# Designing a minibinder against acetaldehyde dehydrogenase

Our target is acetaldehyde dehydrogenase from Bacillaceae.

Target sequence: MIRFSEAARQIVERIRESLPEPLVMVIGSGCCEGPVPQLYPASGVPVKGVQVYEEDGLAVYFHEPFRPQPGFHYVIDLEKDVINDTFSLESRYDCQFVLRSSHMIER

Starting binder: SMDAYLIVITLFLRFKNYPDMSVDEGKDIYKRYKGDDADDKEVKDIVKRIHKMAKNGDEMEFMKLLRKVKREEREAQQ

Folding the sequences together gives this model.
């Protein structure tokens, strides 16, 4: 299960308005910190992994060797007001997508 | 109008990951997104530069270009 925070959704929509082609978000190894979501134009990157989301021109993948863990809830969130020196498209707006995860507990 | 920052990243990735794409194809993509207001000489120069950086793996040089484009786009919106 994966969803977007409101802040992350708004940035994706802002990017879609400026770049009207299919987008892909790839959750893979970051530079230093574990799995990091990075947003690209789908035409610009080959993707190899598990698709966990697809809606209206946006797909989300866990890039090999990462896989979604059974029983985990994932949220694509946004860290605002940071310098983002990556090729991820949200870097245009001085923000960075982050992956938040928690184990689903039924009680 | 399309944001130049997003166009430039798109071109770099396409040249990097699809090395058979020509400079002329890159120019067509840039103009398609930027629109008729783009000066042909400026488009040719920037696309050739991005193509060379992608072929040579000059990611640090590309990041410098990307920061300059972001600054220019921010100033144009003031």

Nothing here is measured: structures and outcomes alike are computational predictions.

## Around target S43, R92 and L19

We begin with R14W and K70L. The binder's R14 lies against target S43 and G44, while K70 hydrogen-bonds to the target's S91 backbone, touches R92 and forms a salt bridge with D94. With these changes, the binder is predicted to bind far less avidly. W14 adds hydrogen bonding to target S43, but L70 keeps only the R92 contact, so losing the lysine's polar interactions may be the cost. The starting design remains our reference.

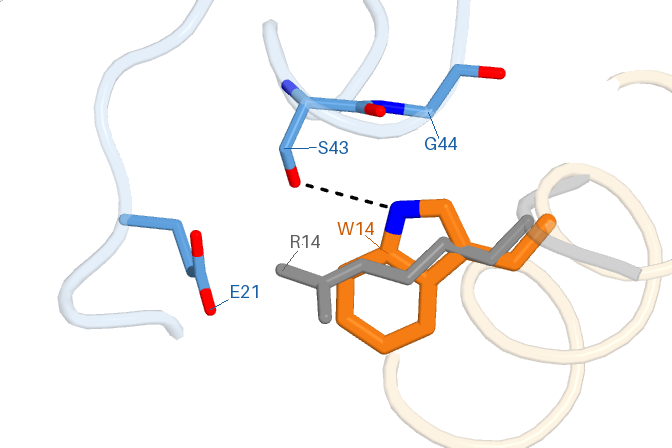
R14W beside target E21, S43 and G44, with the old side chain gray, the new one orange and target residues blue. These views use one predicted model apiece and draw its polar contacts as dashes; the text counts only contacts that most of the models share.

Next come L6F and Q77E. L6 sits among target S18, L19, L89 and R92, and Q77 just grazes that arginine. In the model, the pair appears to improve binding. F6 also reaches target I15 and Y93, and E77 forms a salt bridge with R92. Broader packing, charge pairing or both could be responsible. This variant becomes the reference.

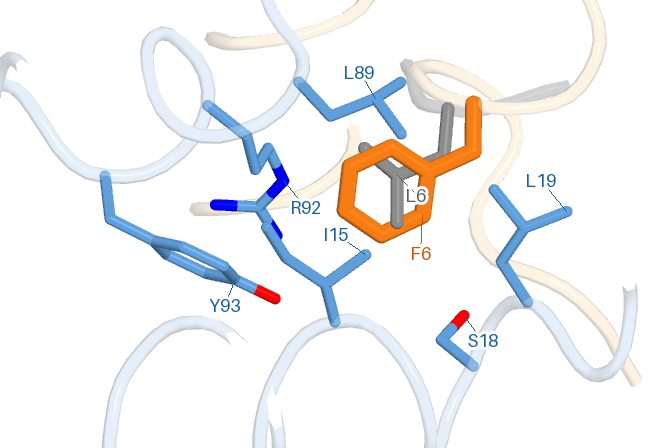
L6F among target I15, S18, L19, L89, R92 and Y93.

Now take M2P and Y33L. M2 touches target L19 and P20, and Y33 hydrogen-bonds to target E21. Here the changes raise predicted binding. P2 only brushes target S18, while L33 rests against target L19 and E21, and the binder's R32 gains a salt bridge to that glutamate. Perhaps leucine supplies nonpolar contact while the arginine handles the charge, though proline may also contribute. Both changes join the reference.

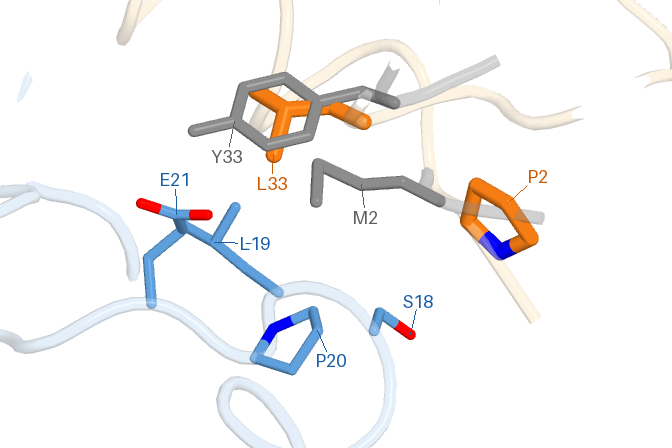
Y33L and M2P near target S18, L19, P20 and E21.

## The target's stretch from D85 to D94

L66Y and E73D alter marginal contacts: L66 skims target T86 and F87, and E73 skims target R92. The prediction: a worse binder. Y66 hydrogen-bonds to the target backbone at D85 and T86, and D73 stays peripheral, but the binder's I9 loses target F87. The bulky ring may disturb neighbouring packing. We keep the reference.

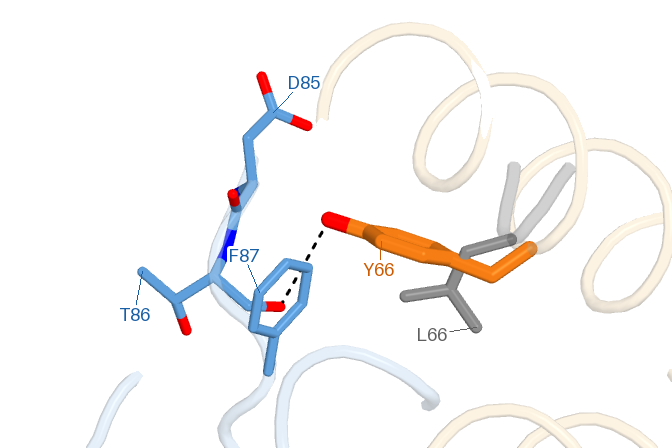
L66Y beside target D85, T86 and F87.

K70E and E77K swap charges. K70 engages target S91, R92 and D94, and E77 pairs with R92. The swap leaves a weaker binder in the model, and is dropped. E70 now sits near the target's negative D94, and K77 finds no lasting partner. Net charge is unchanged, so what probably matters is where each charge sits.

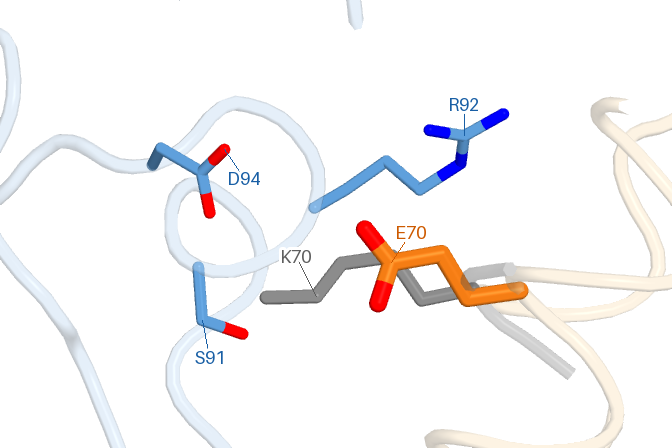
K70E near target S91, R92 and D94.

Consider Y5L and Y18P. Y5 hydrogen-bonds to target S91 and leans on R92, while Y18 touches target P46. With both replaced, the binder is expected to bind far less avidly, so the reference stands. L5 still meets target R92 but cannot supply the hydrogen bond, and P18 has no stable contact. Either loss could explain the drop.

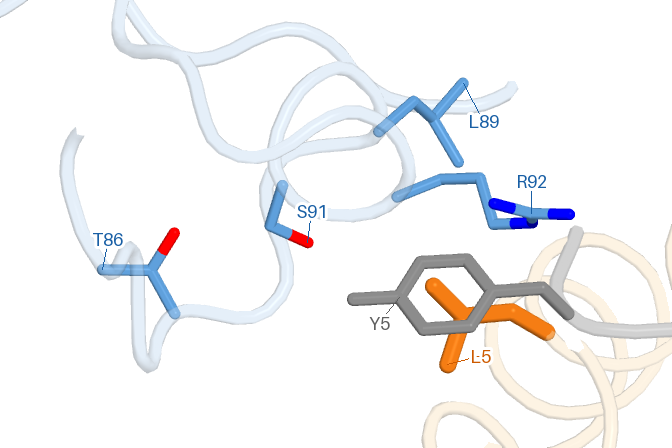
Y5L with target T86, L89, S91 and R92.

## The patch around target S18 and L19

Our next variant carries S1H and F62V. The backbone of S1 hydrogen-bonds to target S18, and F62 lies against target F87. The pair appears to have almost no effect on computed binding, and is not kept. Both contacts survive, plausibly because a backbone bond needs no particular side chain and valine still offers a nonpolar surface.

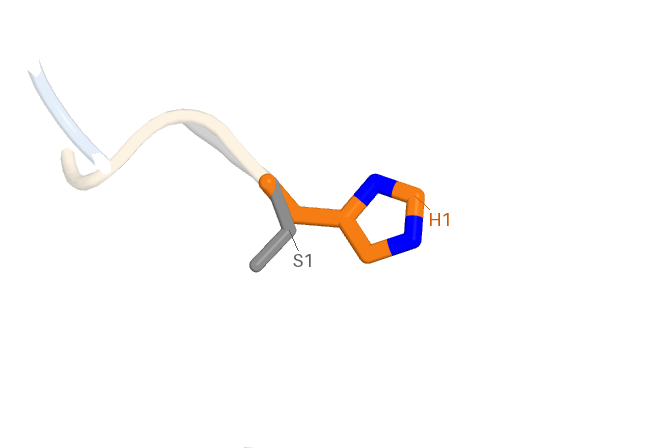
S1H, with no target residue close enough to be drawn.

Then we have F6P and L33Y. F6 contacts target I15, S18, L19, L89, R92 and Y93, and L33 meets target L19 and E21. Here the changes keep predicted binding about steady, and the reference stays. P6 retains only target L19, while Y33 touches L19 and hydrogen-bonds to the S18 backbone. Tyrosine may compensate, but the contacts don't really explain why losing so much packing is tolerated.

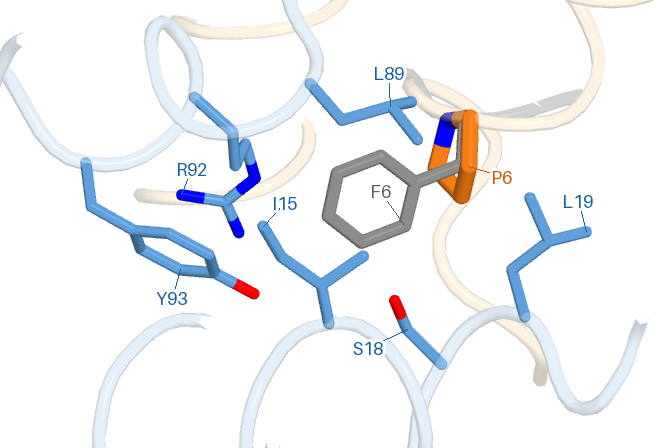
F6P among target I15, S18, L19, L89, R92 and Y93.

F6V and R67E replace that same ring and an arginine salt-bridged to target D85. They leave us with a predicted weaker binder, which we set aside. V6 loses target I15, R92 and Y93, and E67 brings a negative charge close to D85. Repulsion is a likely contributor, though we cannot separate it from the lost packing.

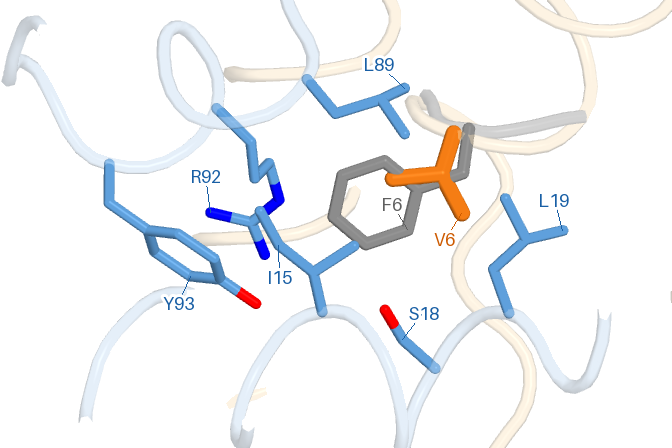
F6V with target I15, S18, L19, L89, R92 and Y93.

F6L arrives with I9Q. F6 spans the patch from target L19 to Y93, and I9 rests on target F87 and L89. The computed verdict: a worse binder, so neither is kept. L6 gives up target Y93, while Q9 keeps isoleucine's partners and hydrogen-bonds to the F87 backbone. That bond may not repay the cost of taking an amide out of water and placing it among nonpolar groups.

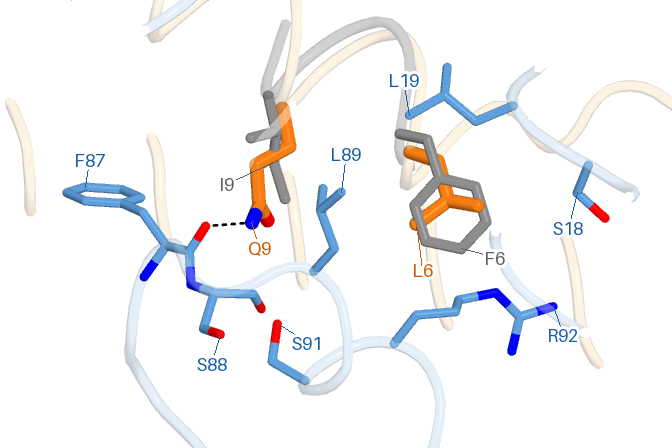
F6L and I9Q near target S18, L19, F87, S88, L89, S91 and R92.

## Target E21 and the surface around G44

Turn to L13Q and L33M. L13 lies on target Y40 and G44, and L33 on target L19 and E21. With these changes, the model suggests, the binder may well bind less avidly. Q13 keeps the same neighbours, M33 makes only glancing contact, and the binder's R14 loses target S43. Added polarity at 13 or a looser fit at 33 could be responsible. The reference holds.

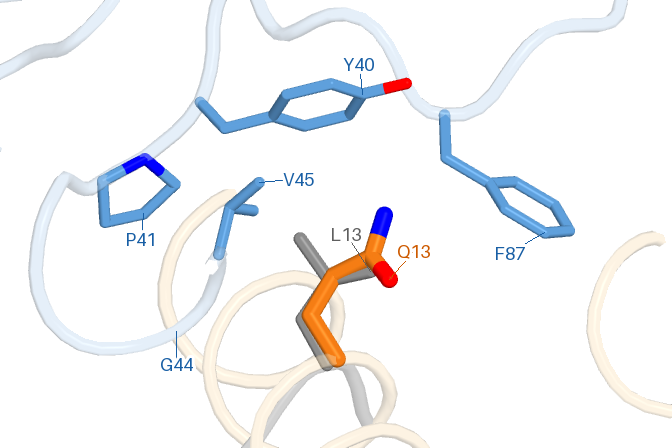
L13Q beside target Y40, P41, G44, V45 and F87.

F6V returns, now with L33K. Both old residues touch target L19, and L33 also meets E21. The combination appears to impair modelled binding, and is discarded. V6 again covers less of the target. K33 forms a salt bridge with target E21, but the binder's R32 loses its own, so the new pairing probably adds little.

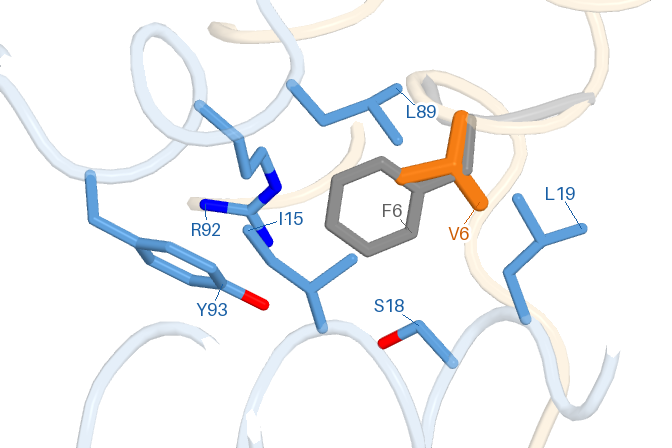
F6V amid target I15, S18, L19, L89, R92 and Y93.

What about N17H and M63L? N17 hydrogen-bonds to the target's G44 backbone and touches P46, while M63 lies along target D85, T86 and F87. Here the changes keep computed binding roughly steady. H17 preserves asparagine's contacts and adds target V45, and L63 loses only T86. Each seems to do much of its predecessor's job, but neither is adopted.

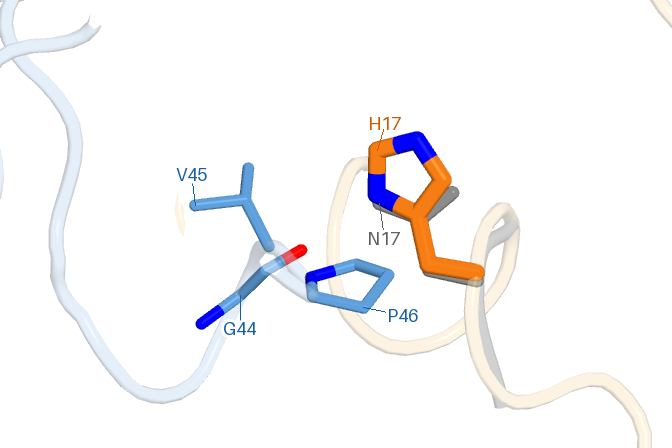
N17H beside target G44, V45 and P46.

## Across the binder's first and fourth helices

Next are Y5W and L66V. Y5 hydrogen-bonds to target S91 and touches R92, and L66 lightly brushes target T86 and F87. The prediction: a far worse binder. W5 contacts target L89 and R92 but loses S91, and V66 has no steady partner. An aromatic ring alone may not replace tyrosine's fit and hydroxyl, although V66 could share the blame. We stay with the reference.

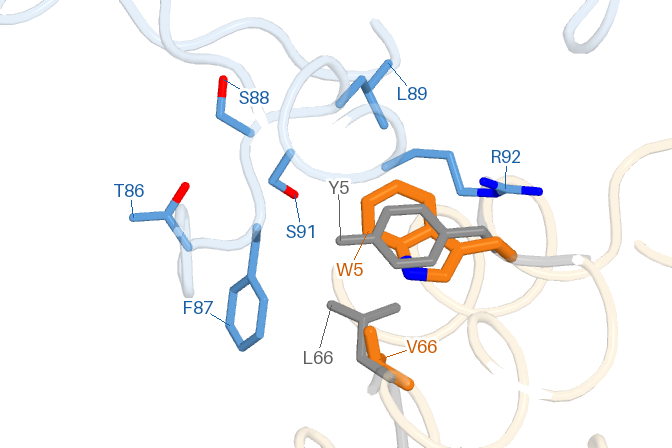
Y5W and L66V near target T86, F87, S88, L89, S91 and R92.

F62Y and K70H alter a ring resting on target F87 and the lysine engaging target S91, R92 and D94. They leave the binder weaker in the prediction, and are not retained. Y62 still touches target F87. H70 hydrogen-bonds to the target's R92 backbone but loses S91 and D94, probably because histidine is shorter and mostly uncharged.

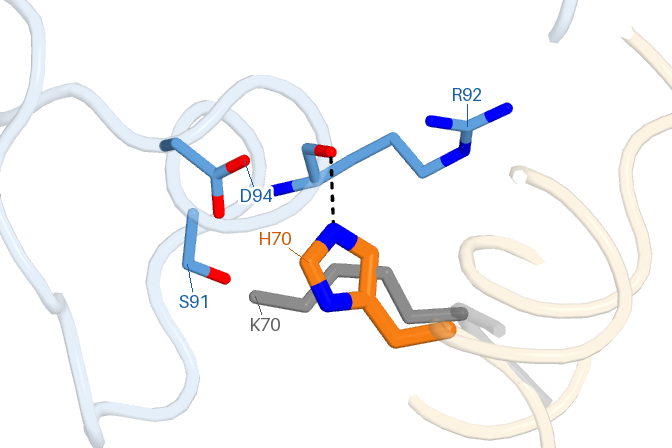
K70H with target S91, R92 and D94.

Now look at L13N and E73L. L13 contacts target Y40 and G44, and E73 scarcely reaches target R92. With this pair, the binder is expected to bind less avidly, so the reference is unchanged. L73 settles against target R92, but N13 trades Y40 for V45. As with glutamine, an amide may be a poor substitute for leucine's nonpolar surface.

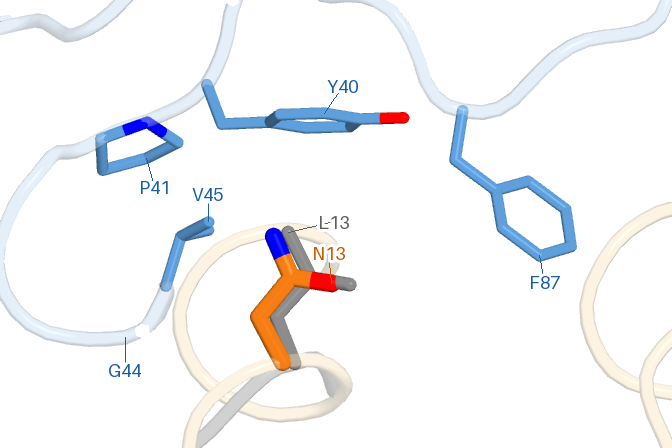
L13N near target Y40, P41, G44, V45 and F87.

N17D and K70V replace side chains that hydrogen-bond to the target backbone, at G44 and S91 respectively, with K70 also pairing with target D94. Together they appear to impair predicted binding severely, and are rejected. Charged D17 cannot donate the hydrogen bond that asparagine and histidine can, and V70 retains only target R92. Losing polar anchors at both sites probably explains the fall.

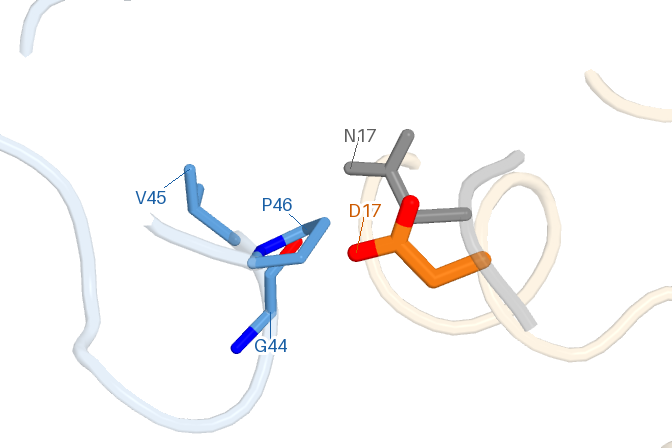
N17D beside target G44, V45 and P46.

## The whole interface

Our best design carries M2P, L6F, Y33L and Q77E. It is predicted to bind far better than the start, with a confidently modelled interface.

Final binder: SPDAYFIVITLFLRFKNYPDMSVDEGKDIYKRLKGDDADDKEVKDIVKRIHKMAKNGDEMEFMKLLRKVKREEREAEQ

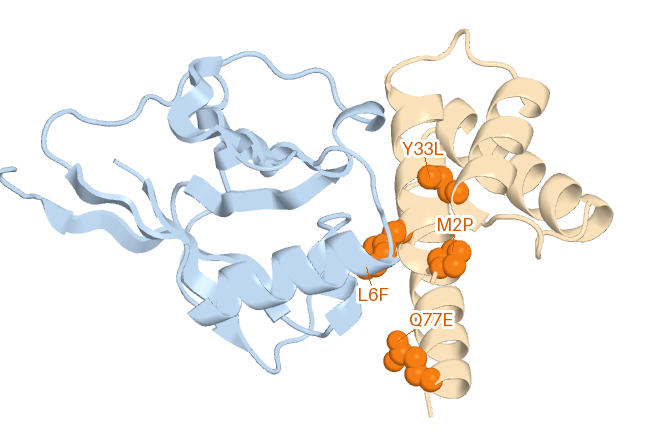
The final complex, with the target pale blue, the binder pale orange and side chains that differ from the start as orange spheres.

So what does this target want? The changes come in pairs, so lessons about single positions are inferences. Most consistently, the predictions favor tyrosine at binder position 5, bonded to target S91, and lysine at 70, reaching target S91 and D94.

They also favor nonpolar side chains at binder positions 9 and 13, and a hydrogen-bond donor at 17. Phenylalanine at 6 with leucine at 33 suits the patch around target L19, although proline with tyrosine does about as well. Binder positions 62 and 63 tolerate some nonpolar alternatives against target F87.

Charges are best kept complementary: binder R32 faces target E21, R67 faces D85, and E77 faces R92. The predictions argue against acids beside target D85 or D94, amides in place of the binder's I9 or L13, and new hydrogen bonds bought at the expense of existing contacts.